# Side-chain swaps in an antibody against a putative pterin dehydratase

The target is the putative pterin-4-alpha-carbinolamine dehydratase of Alkaliphilus metalliredigens.

Target sequence: MNNLAEKKCIPCSLGTPPLSSDEIKRYISQLHEEWKVINDHHLEREFKFKNFKEALSYTNVIGQLAEKEGHHPDMLLSWGKVKITLFTHKIDGLSESDFVFAAKVDKQQSE

Starting antibody Fv, with heavy (H:) and light (L:) chains each numbered sequentially: VH: EVQLVESGGGLVQPGGSLKLSCAASGFTSNDYTVNWVRQAPGKGLEWVARIRSKSYLYDTYYADSVKDRFTISRDDSKNTAYLQMNNLKTEDTAVYYCARRDYSSPEYKDYWGQGTLVTVSS VL: QTVVTQEPSLTVSPGGTVTLTCGSSTGALKPYSSVNWVQQKPGQAPRGLIGSVHMRYSGTPARFSGSLLGGKAALTLSGVQPEDEAEYYCLLELLPSEVFGGGTKLTVL

Predicted starting complex, target first:
Amino acid sequence: MNNLAEKKCIPCSLGTPPLSSDEIKRYISQLHEEWKVINDHHLEREFKFKNFKEALSYTNVIGQLAEKEGHHPDMLLSWGKVKITLFTHKIDGLSESDFVFAAKVDKQQSE
Amino acid sequence: EVQLVESGGGLVQPGGSLKLSCAASGFTSNDYTVNWVRQAPGKGLEWVARIRSKSYLYDTYYADSVKDRFTISRDDSKNTAYLQMNNLKTEDTAVYYCARRDYSSPEYKDYWGQGTLVTVSS
Amino acid sequence: QTVVTQEPSLTVSPGGTVTLTCGSSTGALKPYSSVNWVQQKPGQAPRGLIGSVHMRYSGTPARFSGSLLGGKAALTLSGVQPEDEAEYYCLLELLPSEVFGGGTKLTVL
């Protein structure tokens, strides 16, 4: 079984094309079913919490993961929720690193 | 009304085979994951297998206890999922439930069948 | 392999309050952990009560609440009713697999 979460987030080279629709489907099938692919361009998932304190704490957990991996999502913090948006800005689309990061997020839910 | 109904259980000898069915009705789409969960007599619940929808390439996953002996599949034209069970062992004796969780609504939902009994005995 | 641990049995009086716990062998559960609670009454199919630690499933009575307690997931029943007598399973979603706890038999006396 390939474990996507065990891979490293590797920066894209200049000129690397975004993943194809078929590649995206193969990656998304390995993620939690609440992850959604939007227009073959980005991933998003919303996490819900009891209150703002828990949502803020989770934002910091994801921020620490982002710093460790060198791959940084957009994060929208609201009262009781955090929306994570992933794509690779250099290619304006999805790369393997976006799915690797999402898989690491999923792994944290399992630990 | 939304419903899942399991069938195909029965008595079989060790080493034998059975194929379970999970018929779905009342759902508006087939874009959902189907899970099989079993419960040995007097014991707790045990997750067995899952099959994802066509949108996720029908990917399948199995518990280690049944890997290489059980095969999950689905036929969307019949709204039915299947669990082919081969090389059955006495420890496979259980009520087998099919289940679906739905995270798409503001409230979470799940759906469970009433189960079908599989007895593996000499 | 991950082991999910629950109290084997608990007893509570009608109208009382009881808290069931769920621990993981891999470490402390977090508010973002994929934890579900499933109820099974005698002779019946299971039904989901709580997902994502605290999110009620449709039809779950308000007396059921989910939370964390000391690194474990907790299911609290406040104002217990006789019909709450059931077995309660904790379920961790450990992609690609799922792991149930051994279940807690709740007796209402």
């Amino acid at each position: 079984m390939n474990n996507l979460a065990e891979k490293k987030c590797i920066p894209c080279s200049l000129g690397t094309p975004p993943l194809s629709s078929d590649e995206i489907k193969r990656y998304i099938s390995q993620l939690h079913e609440e992850w959604k692919v939007i227009n073959d361009h980005h991933l998003e998932r919303e996490f819900k919490f009891k209150n703002f304190k828990e949502a803020l704490s989770y934002t910091n957990v994801i921020g620490q993961l982002a710093e460790k991996e060198g791959h940084h999502p957009d994060m929208l913090l609201s009262w009781g929720k955090v929306k994570i948006t992933l794509f690779t800005h250099k290619i304006d689309g999805l790369s393997e690193s976006d799915f690797v990061f999402a898989a690491k997020v999923d792994k944290q839910q399992s630990e | 009304e939304v419903q899942l109904v399991e069938s195909g259980g029965g008595l079989v000898q060790p080493g034998g085979s059975l194929k379970l069915s999970c018929a779905a009705s009342g759902f508006t789409s087939n874009d959902y994951t189907v899970n099989w969960v079993r419960q040995a007599p007097g014991k707790g619940l045990e997750w067995v297998a899952r099959i994802r929808s066509k949108s996720y390439l029908y990917d399948t996953y199995y518990a280690d206890s049944v890997k290489d002996r059980f095969t999950i599949s689905r036929d969307d034209s019949k709204n039915t999922a299947y669990l082919q069970m081969n090389n059955l062992k006495t420890e496979d004796t259980a009520v087998y439930y099919c289940a679906r969780r739905d995270y798409s609504s503001p409230e979470y939902k799940d759906y469970w069948g009433q189960g079908t009994l599989v007895t593996v005995s000499s | 392999q991950t082991v999910v641990t629950q109290e084997p049995s608990l007893t509570v009086s009608p109208g009382g309050t009881v808290t069931l716990t769920c621990g993981s062998s891999t470490g402390a559960l977090k508010p973002y952990s994929s934890v579900n609670w499933v109820q099974q009454k005698p002779g019946q199919a299971p039904r989901g009560l709580i997902g994502s630690v605290h999110m009620r499933y449709s039809g779950t009575p308000a007396r059921f609440s989910g939370s964390l307690l000391g690194g474990k997931a907790a299911l609290t029943l406040s104002g217990v009713q006789p019909e709450d007598e059931a077995e309660y399973y904790c379920l961790l979603e450990l992609l690609p697999s799922e792991v149930f706890g051994g279940g807690t038999k709740l007796t209402v006396l």

All structures and effects here are computed rather than measured, with each outcome drawn from a comparison of predicted interfaces.

## 1. L:A28K + L:S34T

This pair is expected to leave affinity about unchanged, so the starting design stays. L:Lys28 only grazes the target's C-terminal end, much as alanine does. L:Thr34 keeps serine's hydroxyl group and still hydrogen-bonds to target Gln109, which suggests that it does much the same job.

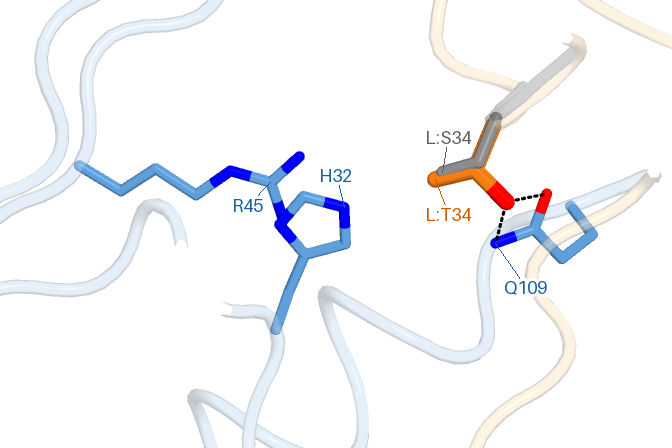
L:S34T near target His32, Arg45 and Gln109, with the old side chain gray, the new one orange and target residues blue. Only one of the repeated predictions is pictured each time, with dashes for its possible hydrogen bonds; the description keeps to bonds found in a majority of the models.

## 2. L:E93H

Predicted affinity holds steady with L:E93H, and the swap is not kept. In CDR-L3, glutamate hydrogen-bonds to target His32 and, through its backbone, to Ser110. Histidine instead rests against target His32 and Glu33, so ring packing may compensate for the lost bonds.

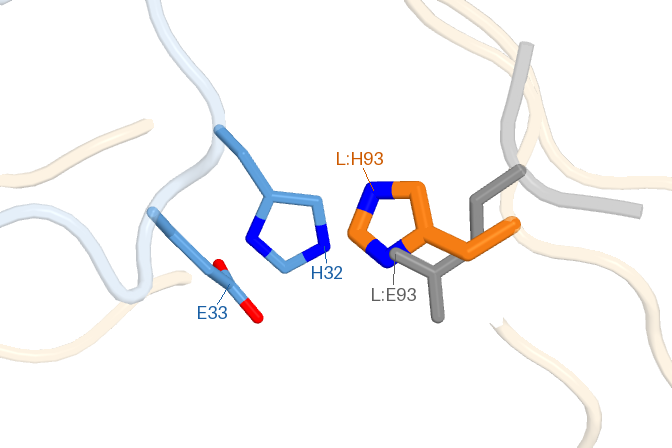
L:E93H beside target His32 and Glu33.

## 3. H:Y56I + L:M55W

No real change in affinity is expected from these swaps, and both are set aside. H:Ile56 covers target Ile28 and Ser29 as tyrosine does, while L:Trp55 takes over methionine's contact with target Lys48. Each replacement apparently offers comparable nonpolar surface to the same partners.

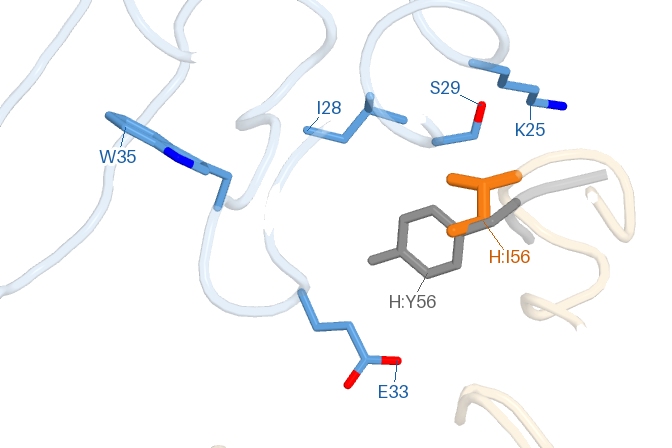
H:Y56I with target Ile28, Ser29, Glu33 and Trp35.

## 4. H:R52M

H:R52M is expected to reduce affinity and is dropped. The CDR-H2 arginine lies against target Ser29 and hydrogen-bonds to the backbone of Ser29 and Leu31. Methionine's side chain cannot donate such bonds, a plausible cause of the loss, although its placement is too uncertain to describe new contacts.

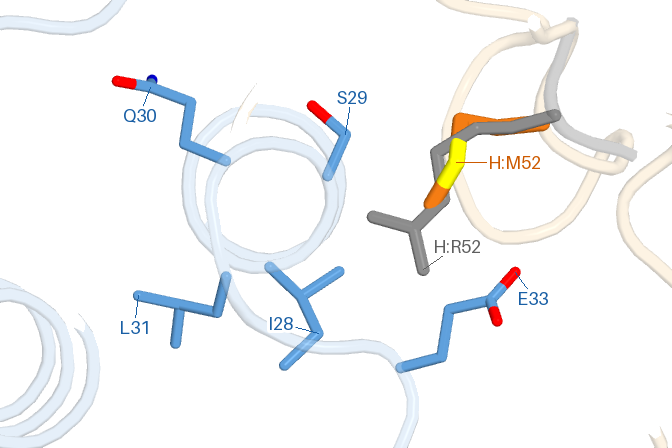
H:R52M near target Ser29, Leu31 and Glu33.

## 5. H:R101N + L:M55W

Reduced affinity is predicted for this variant, which is discarded. H:Arg101 in CDR-H3 just brushes target Glu33, and asparagine finds no lasting partner. L:Trp55 again meets target Lys48. Since that tryptophan is tolerated in variant 3, suspicion falls on removing a positive charge near an acidic residue, though neither swap is tested alone.

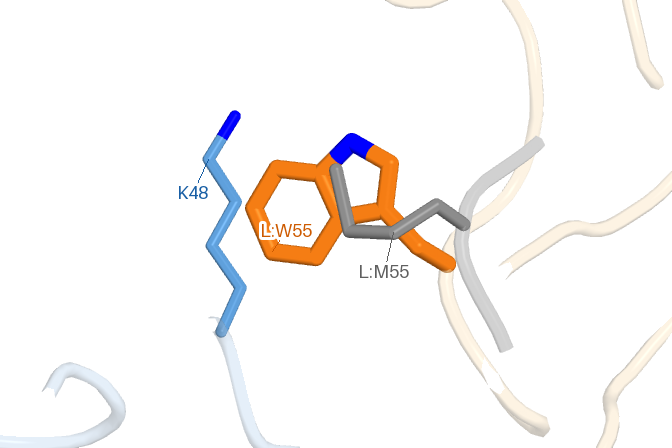
L:M55W next to target Lys48.

## 6. H:R52K + L:E93R

Together these swaps are expected to make little difference to affinity, and neither is retained. H:Lys52, a hydrogen-bond donor like arginine, preserves the bonds to the backbone of target Ser29 and Leu31. L:Arg93 gives up the bonds to target His32 and Ser110 for a salt bridge with Glu33, possibly an even trade.

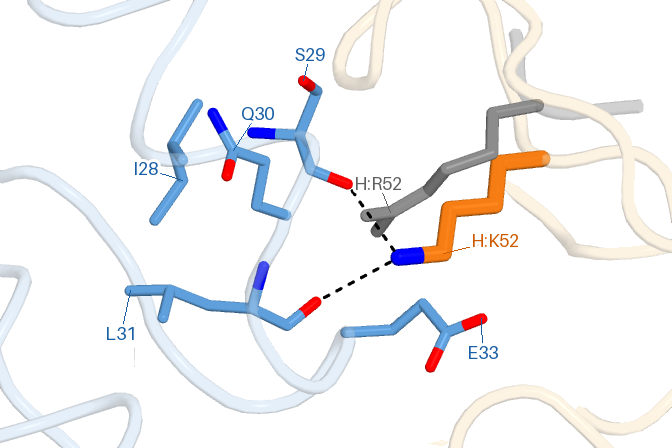
H:R52K alongside target Ser29, Leu31 and Glu33.

## 7. H:L57W

This swap is expected to reduce affinity sharply, so leucine stays. H:Leu57 in CDR-H2 sits against Lys25 and Arg26 on a target helix. Tryptophan may be too bulky for that spot, but the prediction cannot place it reliably enough to tell.

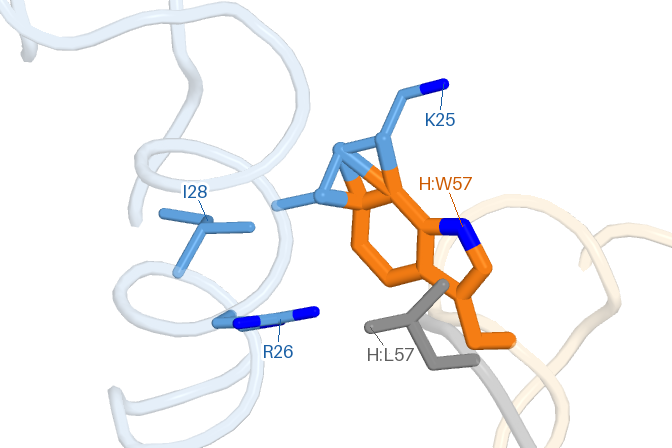
H:L57W near target Lys25, Arg26 and Ile28.

## 8. H:R101F + L:H54F

Predicted affinity falls with this pair, and it is rejected. H:Phe101 loses arginine's faint contact with target Glu33, and nearby H:Tyr103 loses its packing against target Glu33 and Glu34. L:Phe54 meets target Phe49 and Lys50 just as histidine does. Taken with variant 5, this hints that H:Arg101 supports CDR-H3 or complements the acidic surface opposite.

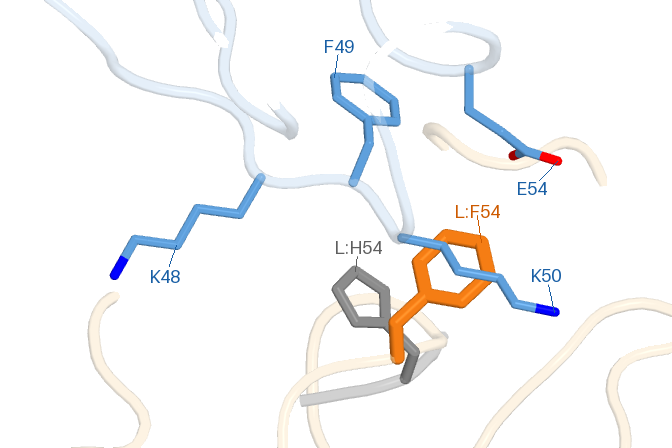
L:H54F with target Lys48, Phe49, Lys50 and Glu54.

## 9. L:S34K

L:S34K is expected to enhance affinity, making this variant the best design so far. The CDR-L1 serine hydrogen-bonds to target Gln109. Lysine lies along that glutamine and reaches target Glu34 to form a salt bridge, which neither serine nor threonine can offer. The new pairing seems to outweigh both the lost hydrogen bonds and the nearby positive charge of target Arg45.

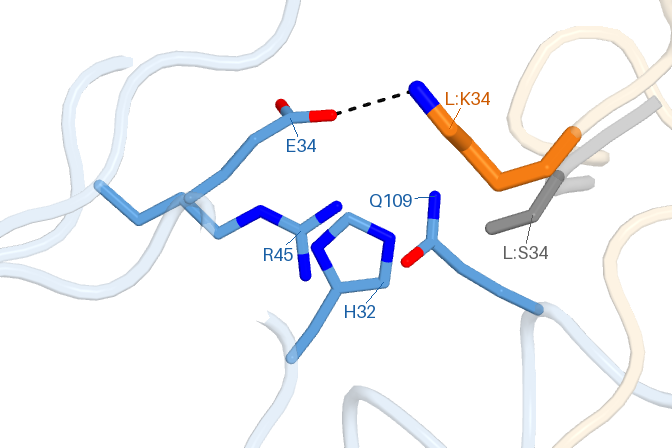
L:S34K among target His32, Glu34, Arg45 and Gln109.

## 10. L:S33H

Added to the design carrying L:Lys34, L:S33H is expected to reduce affinity and is not adopted. Serine scarcely reaches target Gln109, whereas histidine leans on it and hydrogen-bonds to the backbone of Gln108 and Glu111. However, L:Lys34 loses its own packing with target Gln109, and CDR-H3 loses contacts with target Glu33 and Lys48. The local gain may cost more elsewhere.

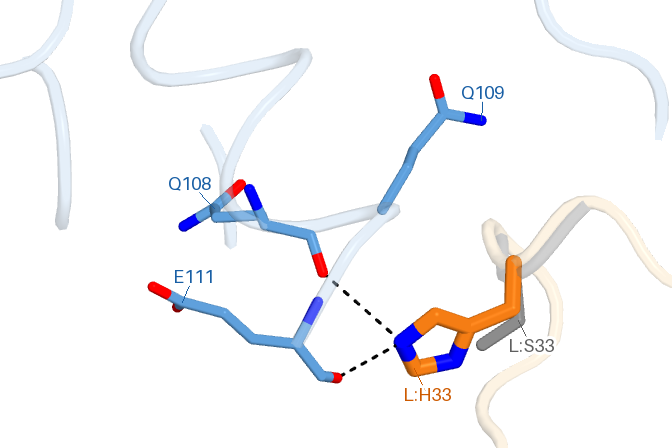
L:S33H beside target Gln108, Gln109 and Glu111.

## 11. L:S33H + L:M55E

Expected affinity is about level with the best design so far, which stays in place. L:His33 again replaces serine's marginal contact with bonds to the backbone of target Gln108 and Glu111. L:Glu55 lies against target Lys48 as methionine does. Their opposite charges might offset the cost seen in variant 10, but no salt bridge appears.

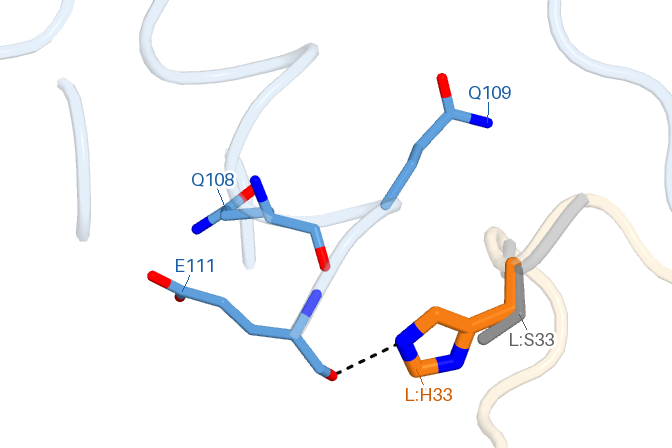
L:S33H facing target Gln108, Gln109 and Glu111.

## 12. H:R52K + L:S33H

Enhanced affinity is predicted for this combination, and both swaps join L:S34K in the best design so far. H:Lys52 keeps the bonds to the backbone of target Ser29 and Leu31, though it lacks the Glu33 salt bridge that arginine makes in this background. L:His33 adds packing against target Gln109 and a bond to the Glu111 backbone. Meanwhile, H:Tyr56 gains hydrogen bonds to target Lys36 and the Trp35 backbone.

Because L:S33H alone is unfavorable, its effect may depend on its partner. H:R52K is not tested alone, so the credit cannot be divided.

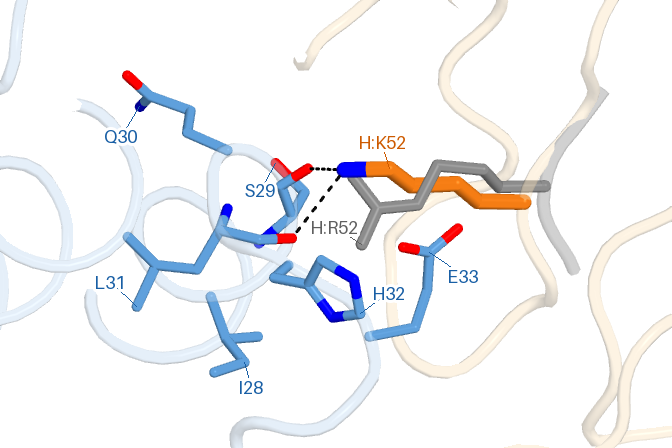
H:R52K with target Ser29, Leu31, His32 and Glu33.

## 13. H:P106E + L:E93M

A large reduction in affinity is expected here, and both swaps are discarded. H:Glu106 turns proline's glancing contact with target Lys48 into a salt bridge, but also approaches the negatively charged target Glu46. L:Met93 loses glutamate's bond to target His32 and finds no stable substitute. Charge repulsion, loss of proline's rigidity and the missing bond could each contribute.

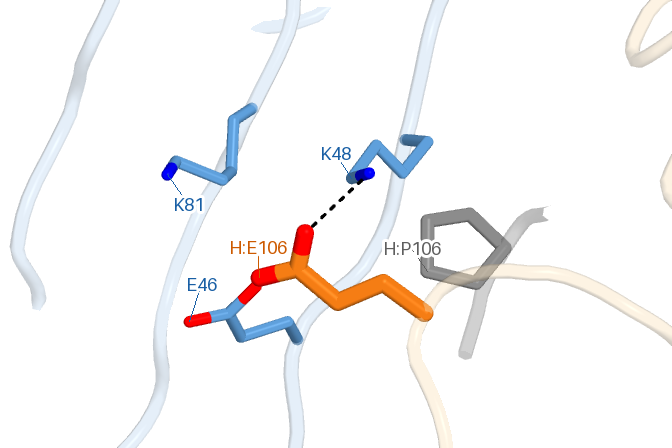
H:P106E near target Glu46, Lys48 and Lys81.

## 14. L:M55E

On its own, L:M55E leaves predicted affinity essentially where it is, so methionine remains. Either side chain rests against target Lys48, and glutamate again forms no salt bridge. Simply placing opposite charges near each other seems insufficient at this site.

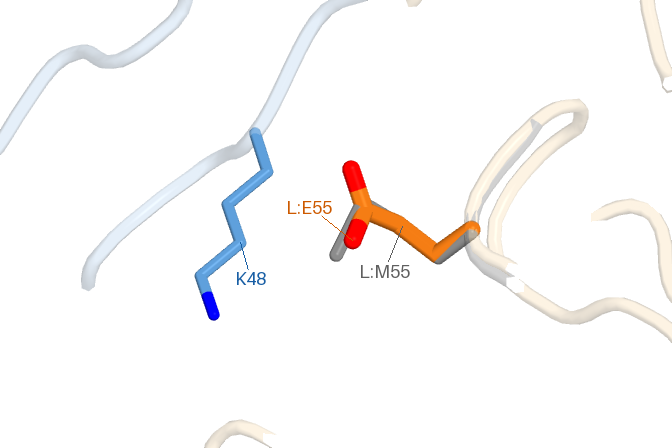
L:M55E next to target Lys48.

## 15. L:E98D

This swap is expected to be neutral for affinity and is not carried forward. Neither glutamate nor aspartate at this CDR-L3 position stays in contact with the target. Shortening the side chain while keeping its charge probably changes little at the interface.

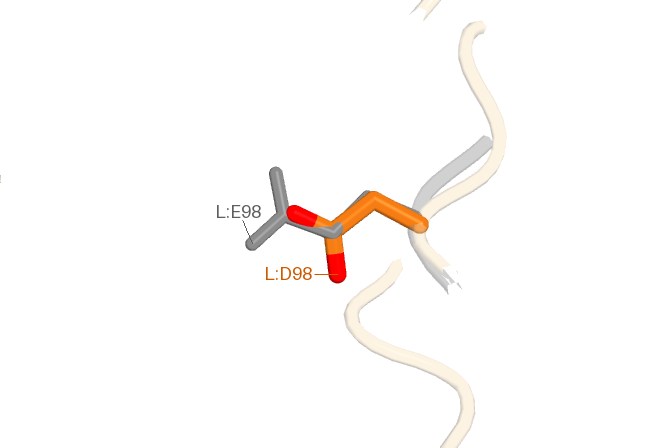
L:E98D, with no target residue near enough to be drawn.

## 16. L:M55E + L:L95P

The pair is expected to reduce affinity and is left behind. L:Glu55 now only skims target Lys48. L:Pro95 retains leucine's contact with target His32 and its backbone bond to Ser110, but no longer meets Asp106. As L:M55E alone is neutral, proline is the likelier cause, perhaps through its shorter reach or its constraint on CDR-L3.

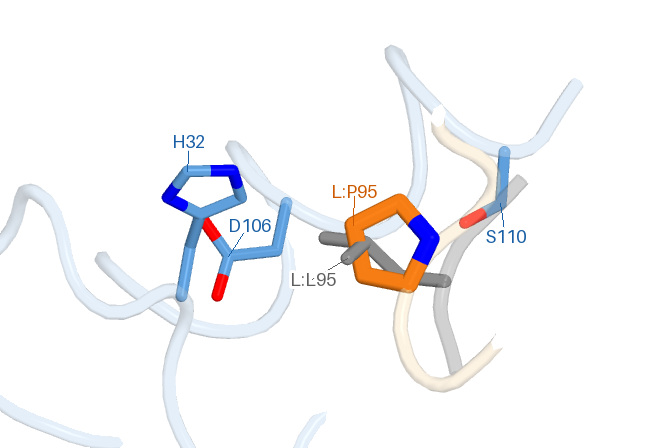
L:L95P with target His32, Asp106 and Ser110.

## 17. H:D59T + H:Y103K

Affinity is predicted to stay much the same, and the best design so far stands. H:Thr59 still hydrogen-bonds to target Ser29, now at its backbone. Where H:Tyr103 spreads across target His32, Glu33 and Glu34, lysine contacts only His32 but hydrogen-bonds to it. That bond may balance the narrower packing.

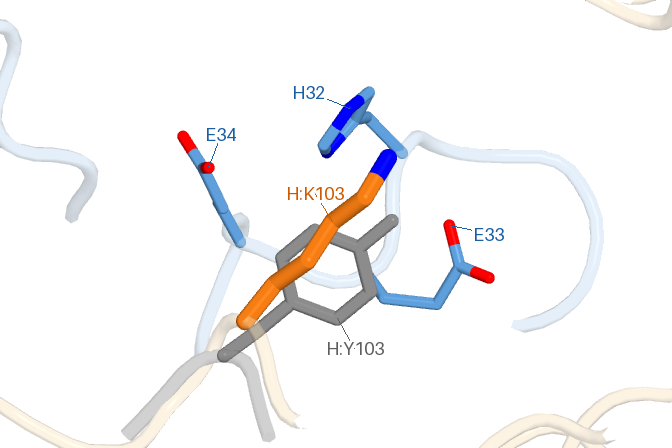
H:Y103K beside target His32, Glu33 and Glu34.

## 18. H:Y103N + L:L95Y

These swaps are expected to enhance affinity, and both enter the best design so far. H:Asn103 keeps only target Glu33 among tyrosine's packing partners, while its backbone gains a bond to target Lys36. L:Tyr95 gives up target Asp106 but retains His32 and Ser110, and it both nestles against Leu31 and hydrogen-bonds to that residue's backbone. A ring bearing a hydroxyl seems suited to this partly polar site, although either swap could drive the gain.

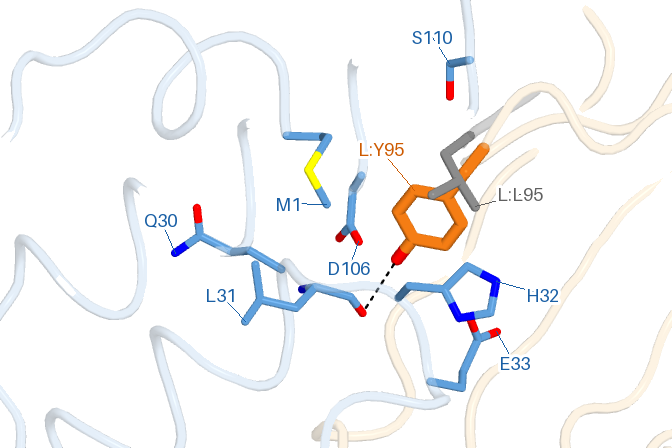
L:L95Y among target Leu31, His32, Asp106 and Ser110.

## 19. L:H33S + L:H54F

Predicted affinity drops steeply with this variant, so both histidines stay. Restoring L:Ser33 removes the packing and hydrogen bond with target Glu111 and leaves only a faint touch on Gln109. L:Phe54 keeps target Lys50 but loses Phe49, and L:Glu93 loses its bond to target His32. L:H54F also appears in the unfavorable variant 8, so the reversion cannot be assigned all the blame.

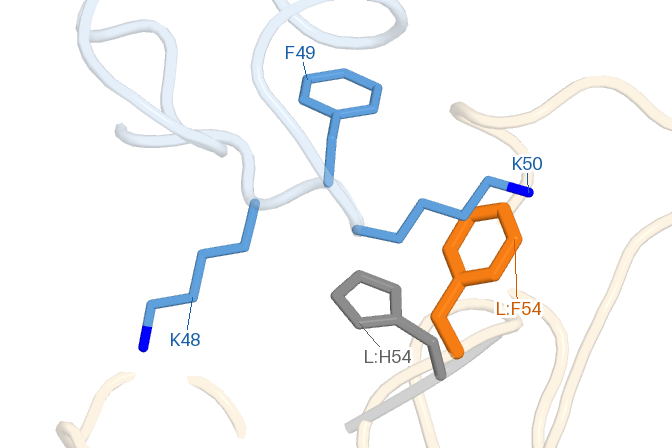
L:H54F near target Lys48, Phe49 and Lys50.

## The final design and what the target favors

The best design overall is variant 18, which carries H:R52K + H:Y103N + L:S33H + L:S34K + L:L95Y. Together these swaps are expected to enhance affinity greatly over the starting design, and the interface is predicted with confidence.

Final sequence: VH: EVQLVESGGGLVQPGGSLKLSCAASGFTSNDYTVNWVRQAPGKGLEWVARIKSKSYLYDTYYADSVKDRFTISRDDSKNTAYLQMNNLKTEDTAVYYCARRDNSSPEYKDYWGQGTLVTVSS VL: QTVVTQEPSLTVSPGGTVTLTCGSSTGALKPYHKVNWVQQKPGQAPRGLIGSVHMRYSGTPARFSGSLLGGKAALTLSGVQPEDEAEYYCLLELYPSEVFGGGTKLTVL

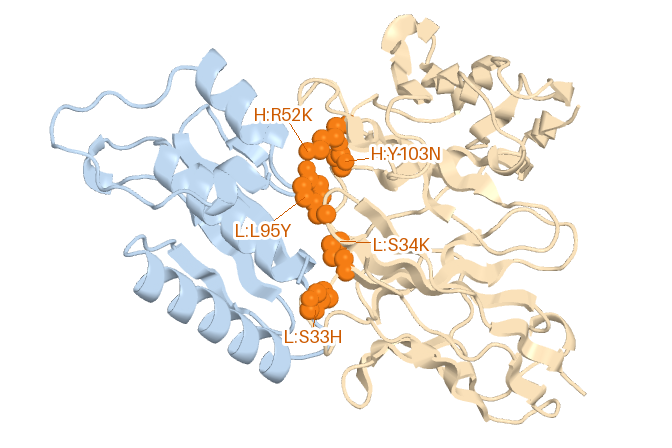
The whole final complex, with the target pale blue, the binder pale orange and side chains that differ from the start as orange spheres.

Along the target's stretch from Lys25 to Lys36, the predictions favor a mix of packing and hydrogen bonds, often to the target's backbone. H:52 suits a long, positively charged donor, lysine or arginine, for the backbone of target Ser29 and Leu31. H:Tyr56 and H:Leu57 cover the adjoining helix, with isoleucine apparently tolerated at H:56. Polar partners line the rest: H:Thr33 for target Glu33, H:Asp31 for target Lys36, and the somewhat replaceable L:Glu93 for target His32. L:Tyr95 is favored together with H:Asn103. The clearest individual gain is L:Lys34, which has the length and charge to pair with target Glu34.

Around target Phe49 and the C-terminal end, the predictions favor ring-shaped side chains. L:Pro31, L:Tyr32 and L:His54 gather around target Phe49, with the tyrosine also reaching target Tyr58, Gln108 and Gln109. L:His33 engages target Gln109 and Glu111, but is favored in the company of H:Lys52 and not as a lone swap.

The predictions disfavor methionine at H:52, tryptophan at H:57 and probably proline at L:95. On the less direct evidence of paired swaps, they also argue against replacing H:Arg101, putting phenylalanine at L:54, or combining H:Glu106 with L:Met93. Acidic side chains facing target Lys48 bring no predicted improvement over the best design in any variant tried.